Designing a minibinder against a Psychromonas DUF2057 protein

Our target is a DUF2057 domain-containing protein from Psychromonas, and the sequence here may be just one domain of it. Its site combines a largely hydrophobic helical patch, a loop carrying two phenylalanines, and strands with polar side chains and accessible backbone. The binder is a helical protein of 63 residues. All structures and outcomes here are model predictions, not experimental results.

Target sequence: MRFTGLILSLAISPFAFSGEIVTHSDLELMAVDGAKVKSSFFTDNSMEVTDGTHQVVVRYSNSFRDERLLQSRPYVFNITVDGDTEISTNKLLSFAQAEQKISTELDWFVENDAGEYQVETSDQLHGDGFAPYADIEGLVGQYNQKNNLQVTEGTVTKITTNSLIEQYKAATAEQKKQFKIWLINNDIK

Starting binder: DEYEKLYKIMRKKMWSFAMDNGLGKEISQDSTLRELYDVLKKNPDVYEKIKPENKEILEEIFN

Predicted starting complex, target first:
Amino acid sequence: MRFTGLILSLAISPFAFSGEIVTHSDLELMAVDGAKVKSSFFTDNSMEVTDGTHQVVVRYSNSFRDERLLQSRPYVFNITVDGDTEISTNKLLSFAQAEQKISTELDWFVENDAGEYQVETSDQLHGDGFAPYADIEGLVGQYNQKNNLQVTEGTVTKITTNSLIEQYKAATAEQKKQFKIWLINNDIK
Amino acid sequence: DEYEKLYKIMRKKMWSFAMDNGLGKEISQDSTLRELYDVLKKNPDVYEKIKPENKEILEEIFN
């Protein structure tokens, strides 16, 4: 059967191009379009969203060779999603270098299907009290209200869970036992 | 290898969760995964914020 150019109408709204937000392993994606990214202890998340402009909340979060952990305050900024879209920050090779850089300000970079660019405007989110980032949705919501930003409820098509948690869940009892043995030998100071 | 990758993700995420929820004075930048689990278990109001499926896995690993 022939469709005289109206096959295009089937693809417009429900088939809008989907991109994916991925962060480098030293980053944590905390929120997209004002909605908290559902976190797991077992994965760094990626997230399928529509192509176009999205607001993200990202922080530096990494461990170093000596097992010391370090994280920044969360940053909020807009990115252009165009296919596979990867967020990165400064290359921080040592704990001392990272500690110094996060004490001032991080720079943010995006690579998408159109190329690479540096984010021109970002802001740090400052939590208060002893549990400063327990409610990241509230914190970014306050930021948006204060800056008169209307964040469109994005069409979040999928929160992609890293295959490692799926691999663990599918692991045999013997494989899980071997991981527990591995922890005894490796989860040390 | 895959164990080390999973371990680093778990440790980073549990540490950040504890920090975000006000347990920063009970942990350190070099806290082990066992230490992080023990701190969370000692603070039921924070531990119960962990998704049930994540708690199940943690208890399987550490108990």

Each mutant carries two substitutions in the binder and is compared with the reference, the best design so far. We begin with the starting binder as the reference.

Mutant 1. The predicted outcome of L33F with L58N is a loss of binding, so we keep the reference. Binder Phe33 retains the backbone hydrogen bond to target Asp187 and adds contact with target Leu183. In binder helix 4, however, Leu58 rests against target Phe41 and Phe42, which Asn58 hardly reaches. A polar amide is probably a poor partner for those rings.

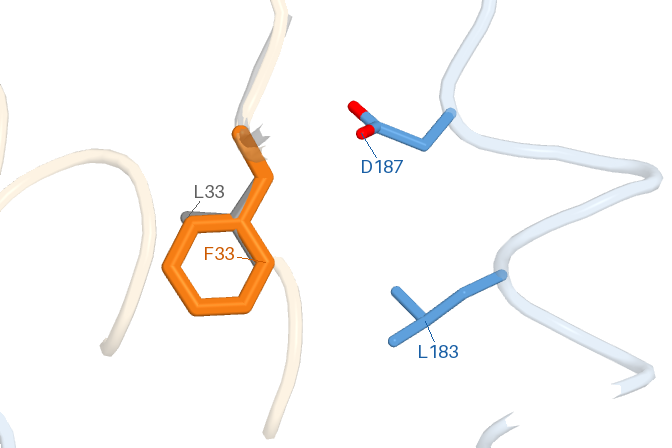
L33F beside target Leu183 and Asp187, with the old side chain gray, the new one orange and target residues blue. Throughout, dashed lines are the polar contacts of just the one model drawn; the text counts only contacts that most of the models share.

Mutant 2. When R11Y and F17E are modeled, the complex is greatly destabilized, and we drop both. In binder helix 1, Arg11 forms a salt bridge with target Glu67 and hydrogen-bonds to its backbone, while binder Phe17 lies against target Phe41. The mutant cannot be placed reliably, but losing a charge pair and an aromatic contact is a plausible cause.

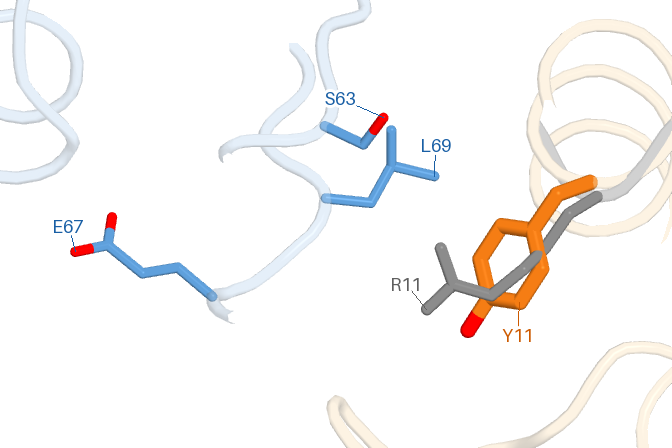
R11Y with target Ser63, Glu67 and Leu69.

Mutant 3. The K8S and N21S substitutions reduce predicted affinity, and the reference stands. Before and after, binder position 8 only grazes target Ser63, and position 21 target Ala131, so their own contacts explain little. The cost may be indirect, since binder Asp20 loses its contact with target Tyr133 and its backbone hydrogen bond to target Ala134.

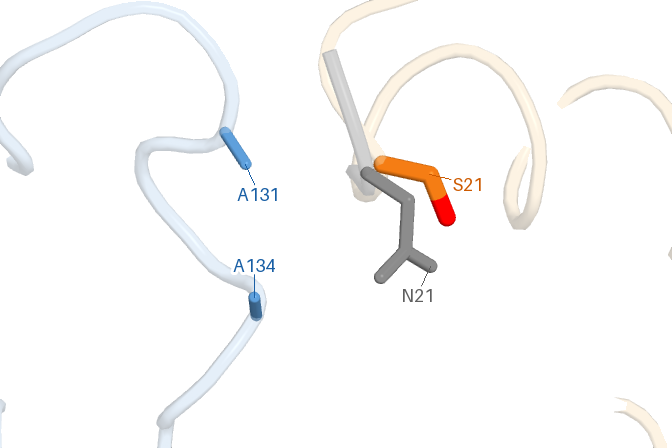
N21S with target Ala131 and Ala134.

Mutant 4. What E2R with D20E does, basically, is sharply reduce predicted binding, so neither stays. Binder Glu2 scarcely meets the target, whereas binder Asp20 pairs with target Arg59 and holds the target loop at Tyr133 and Ala134. A longer acid may not fit there, though without a trustworthy pose we cannot separate the substitutions.

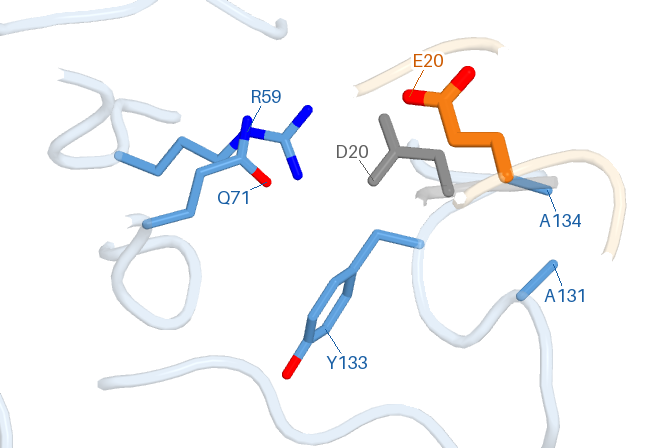
D20E with target Arg59, Tyr133 and Ala134.

Mutant 5. For K12Y with L33K, predicted affinity is greatly diminished versus the reference, which we keep. Binder Lys12 hydrogen-bonds to the target backbone at Ser25 and Ser61 and forms a salt bridge with target Asp44, a role a bulky, neutral tyrosine is unlikely to fill. Binder Leu33 bonds only through its backbone, making it the lesser suspect. The mutant's own placement is uncertain.

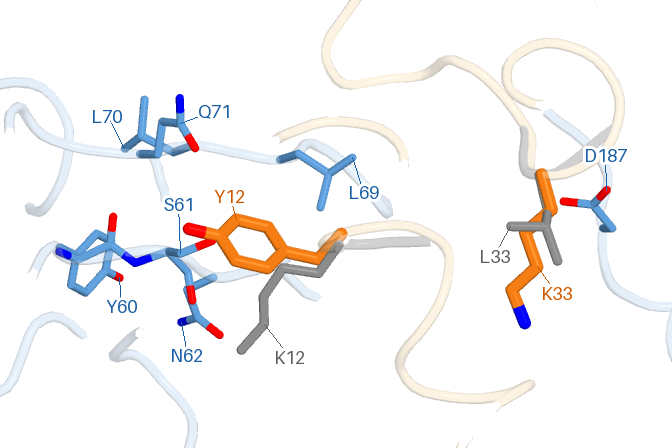
K12Y and L33K laid onto the reference pose, with target Ser61, Asn62, Leu69 and Asp187.

Mutant 6. The computed outcome of M14W with R34M is a loss of binding, and both are set aside. Binder position 14 still touches target Phe41, and position 34 keeps its backbone bond to target Asp187. The larger tryptophan may disturb the phenylalanine loop, as binder Leu6 loses contact with target Phe42, but the contacts give no clear explanation.

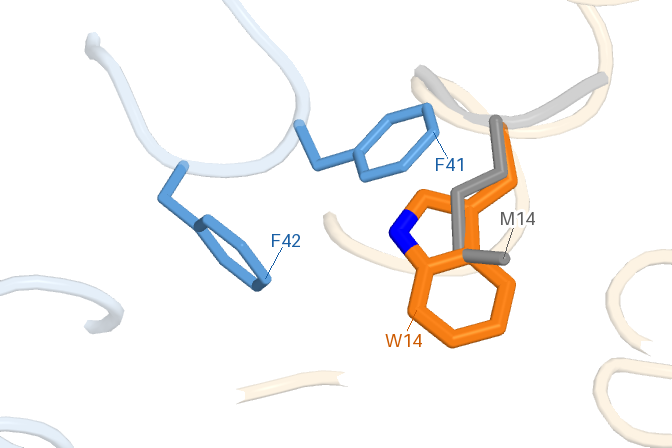
M14W with target Phe41 and Phe42.

Mutant 7. When Q29P and N54F are modeled, the complex is destabilized, so the reference remains. Gln29, in a binder loop, hydrogen-bonds to the backbone of target Leu69 through both its main chain and its side chain. Proline loses the side-chain bond, which may outweigh its new contact with target Arg68. Binder Phe54 adds contact with target Phe41 without rescuing the pair.

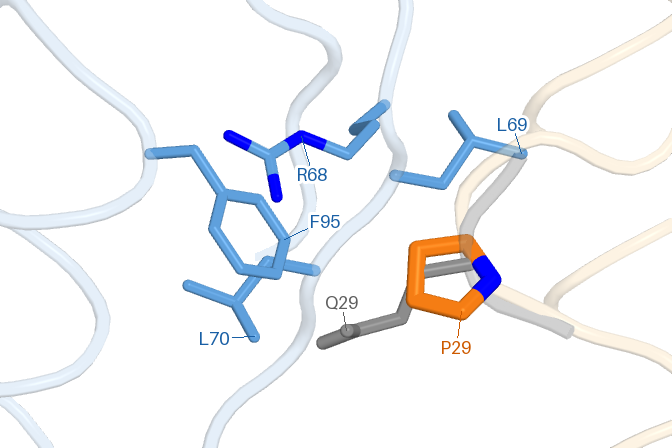
Q29P with target Arg68, Leu69 and Phe95.

Mutant 8. The G22I and Q29W substitutions greatly reduce predicted affinity and are discarded. Binder Trp29 reaches target Arg68, but gives up the side-chain bond to target Leu69 and the contact with target Phe95. Binder Gly22 only brushes the target, and isoleucine finds no lasting partner there. Its branched side chain might also strain the binder's loop.

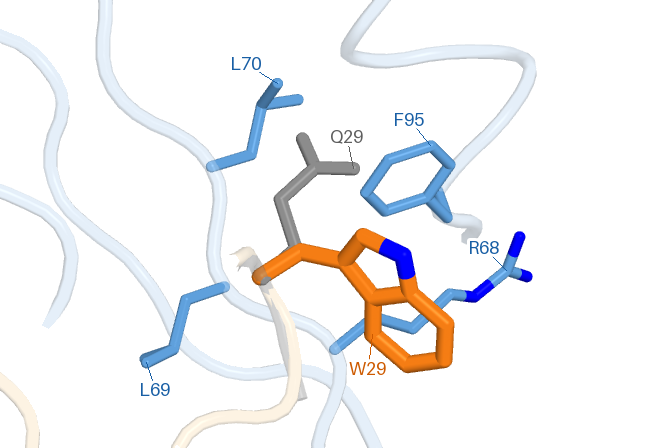
Q29W with target Arg68, Leu69 and Phe95.

Mutant 9. What E2F with Y3F does is boost predicted binding, and this becomes the reference. At the start of binder helix 1, Glu2 hardly reaches target Gln167, whereas Phe2 lies against both it and target Leu164. Binder Phe3 keeps the tyrosine's contacts with target Gln178, Phe179 and Trp182. Better cover of the hydrophobic patch probably explains the gain, which comes even though binder Met10 loses a backbone bond to target Phe41.

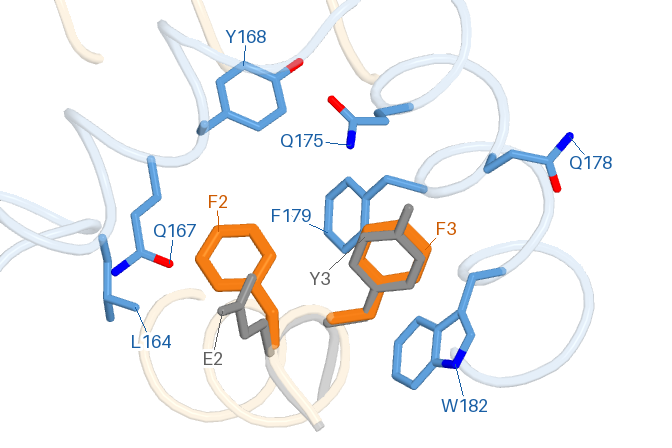
E2F and Y3F with target Leu164, Gln167, Phe179 and Trp182.

Mutant 10. With I9V and I61L, predicted affinity is roughly retained, and the reference is unchanged. Binder Val9 touches target Leu164 as isoleucine does. Binder Leu61 stays on target Phe179 while trading target Tyr168 for Leu183. These look like even exchanges of hydrophobic contact, although binder Glu60 loses its salt bridge to target Lys176.

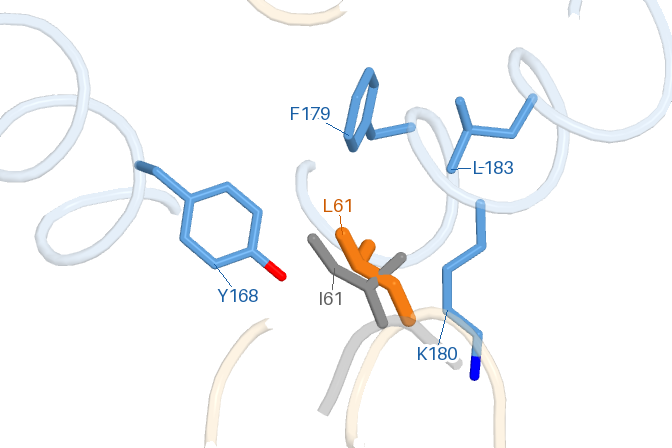
I61L with target Tyr168, Phe179 and Leu183.

Mutant 11. The predicted outcome of L6E with Q29E is a large loss of binding, and we keep neither. Binder Leu6 sits against target Leu164 and Phe179, where burying a charge should be costly. Glutamate at binder position 29 also lacks the amide that donates a hydrogen bond to target Leu69. Either could be responsible, and no dependable pose emerges.

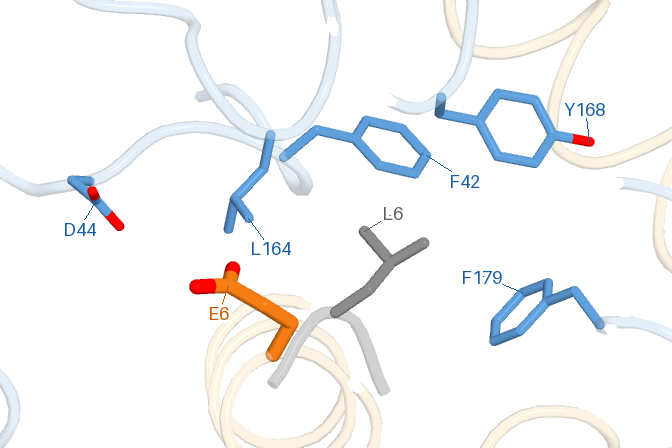
L6E laid onto the reference pose, with target Phe42, Leu164, Tyr168 and Phe179.

Mutant 12. When F3A and W15F are modeled, the complex is destabilized, so the reference holds. Binder Ala3 still meets target Phe179 and Trp182 but no longer Gln178. Binder Phe15 keeps target Leu69 and Gln71 but loses Leu70. Both side chains shrink and presumably bury less surface, which new contacts elsewhere do not offset.

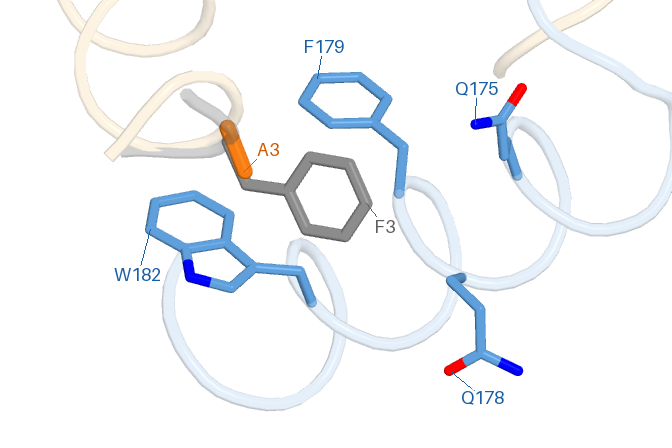
F3A with target Gln178, Phe179 and Trp182.

Mutant 13. The D30Y and N54D substitutions enhance predicted affinity, and both enter the reference. In the binder's loop, Tyr30 exchanges a salt bridge with target Lys189 for contact along target Arg68. In binder helix 4, Asp54 keeps the asparagine's contacts with target Ser40 and Phe42, and adds hydrogen bonds to target Ser40 and the Phe41 backbone. This may secure the phenylalanine loop, though either substitution could supply the gain.

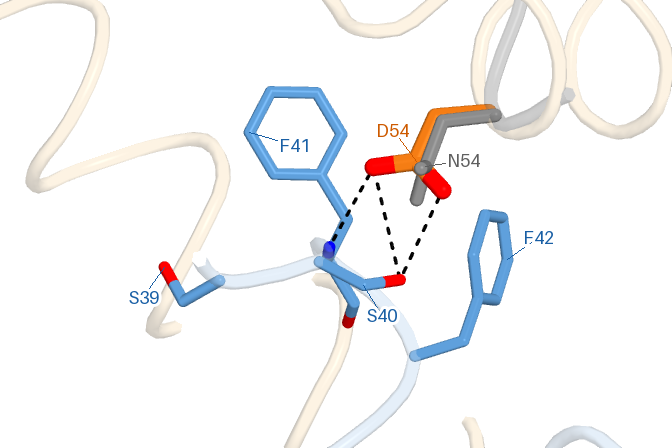
N54D with target Ser40, Phe41 and Phe42.

Mutant 14. What K12S with W15L does is cut predicted binding sharply, so both are dropped. Binder Ser12 bonds to target Ser63 in place of the lysine's bonds to the target backbone at Ser25 and Ser61. Binder Leu15 keeps only target Leu69, losing Leu70 and Gln71, and binder Arg11 loses its salt bridge to target Glu67. The shorter side chains seem unable to span these strands.

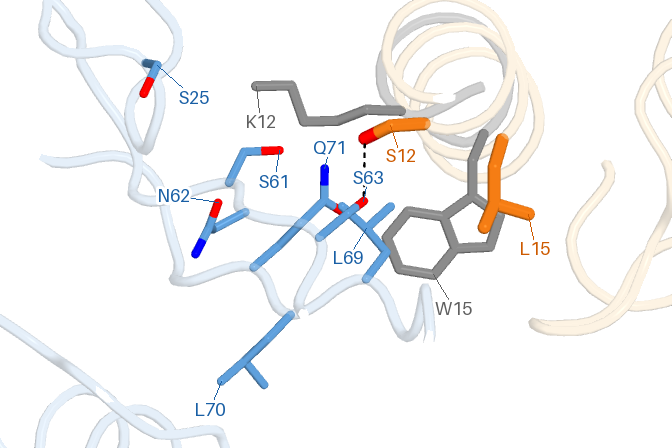
K12S and W15L with target Ser25, Ser61, Ser63, Leu69 and Gln71.

Mutant 15. With I9K and L33A, predicted affinity improves over the reference, and we carry both forward. Binder Ile9 touches target Phe42 in that reference; Lys9 keeps this, reaches target Leu164 and forms a salt bridge with target Asp44. Lysine plausibly suits this boundary by offering both a hydrocarbon stem and a charged tip. Binder Ala33 preserves the backbone bond to target Asp187, and its share of the gain is unknown.

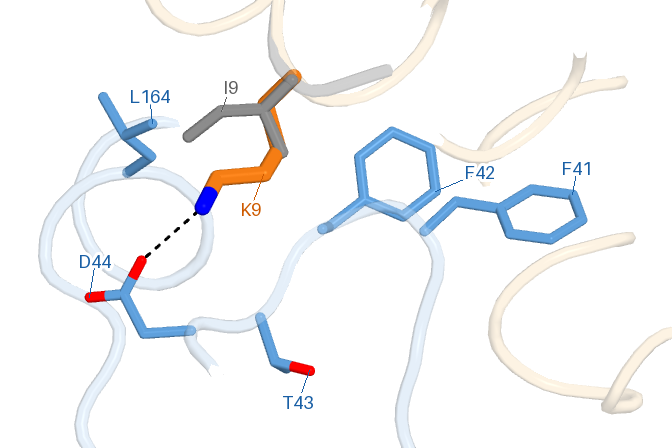
I9K with target Phe42, Asp44 and Leu164.

Mutant 16. The predicted outcome of E4K with E60D is no real change in binding, so the reference stays. Binder position 4 touches target Trp182 with either charge. Binder Asp60 keeps the hydrogen bond to target Tyr168 and the salt bridge to target Lys176, and adds a bridge to target Lys180. Meanwhile binder Tyr30 loses a hydrogen bond to target Arg68, so the changes may cancel.

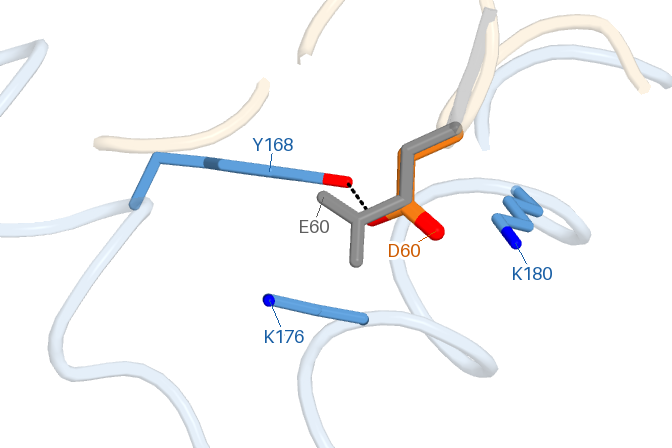
E60D with target Tyr168, Lys176 and Lys180.

The best design overall is mutant 15, which carries E2F, Y3F, I9K, D30Y, L33A and N54D and is predicted to bind far better than the start.

Final binder: DFFEKLYKKMRKKMWSFAMDNGLGKEISQYSTARELYDVLKKNPDVYEKIKPEDKEILEEIFN

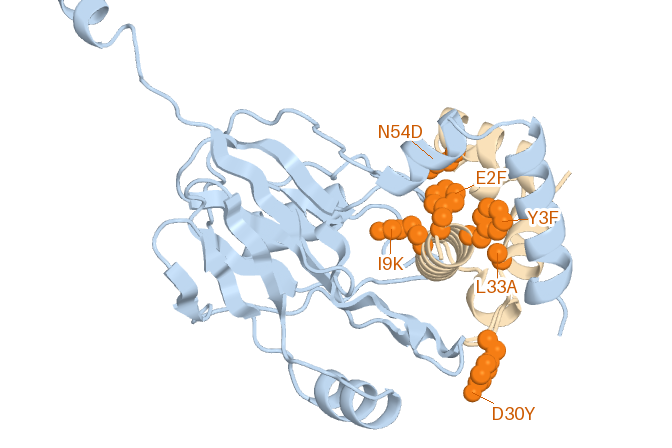
The whole final complex, with the target pale blue, the binder pale orange and side chains that differ from the start as orange spheres.

So what does this target want? On its helical patch, the predictions favor phenylalanines at binder positions 2 and 3 and hydrophobic side chains at 6 and 61. Around target Phe41 and Phe42, they favor nonpolar binder residues such as Met10, Phe17 and Leu58, bordered by Asp54 for hydrogen bonds and Lys9 for a salt bridge.

Along the target's strands, they favor keeping binder Arg11, Lys12, Asp20 and Gln29 for their polar bonds, with broad rings at Trp15 and Tyr30. Target Asp187 is held by the backbone of binder positions 33 and 34, and alanine suffices at 33. Binder positions 4 and 60 appear to allow some variation.

The predictions disfavor acids or amides in place of the central hydrophobic contacts, smaller side chains at binder positions 3 and 15, and replacing the side chains that hydrogen-bond to the backbone of the target's strands. Because the substitutions come in pairs, each single-position preference remains an inference.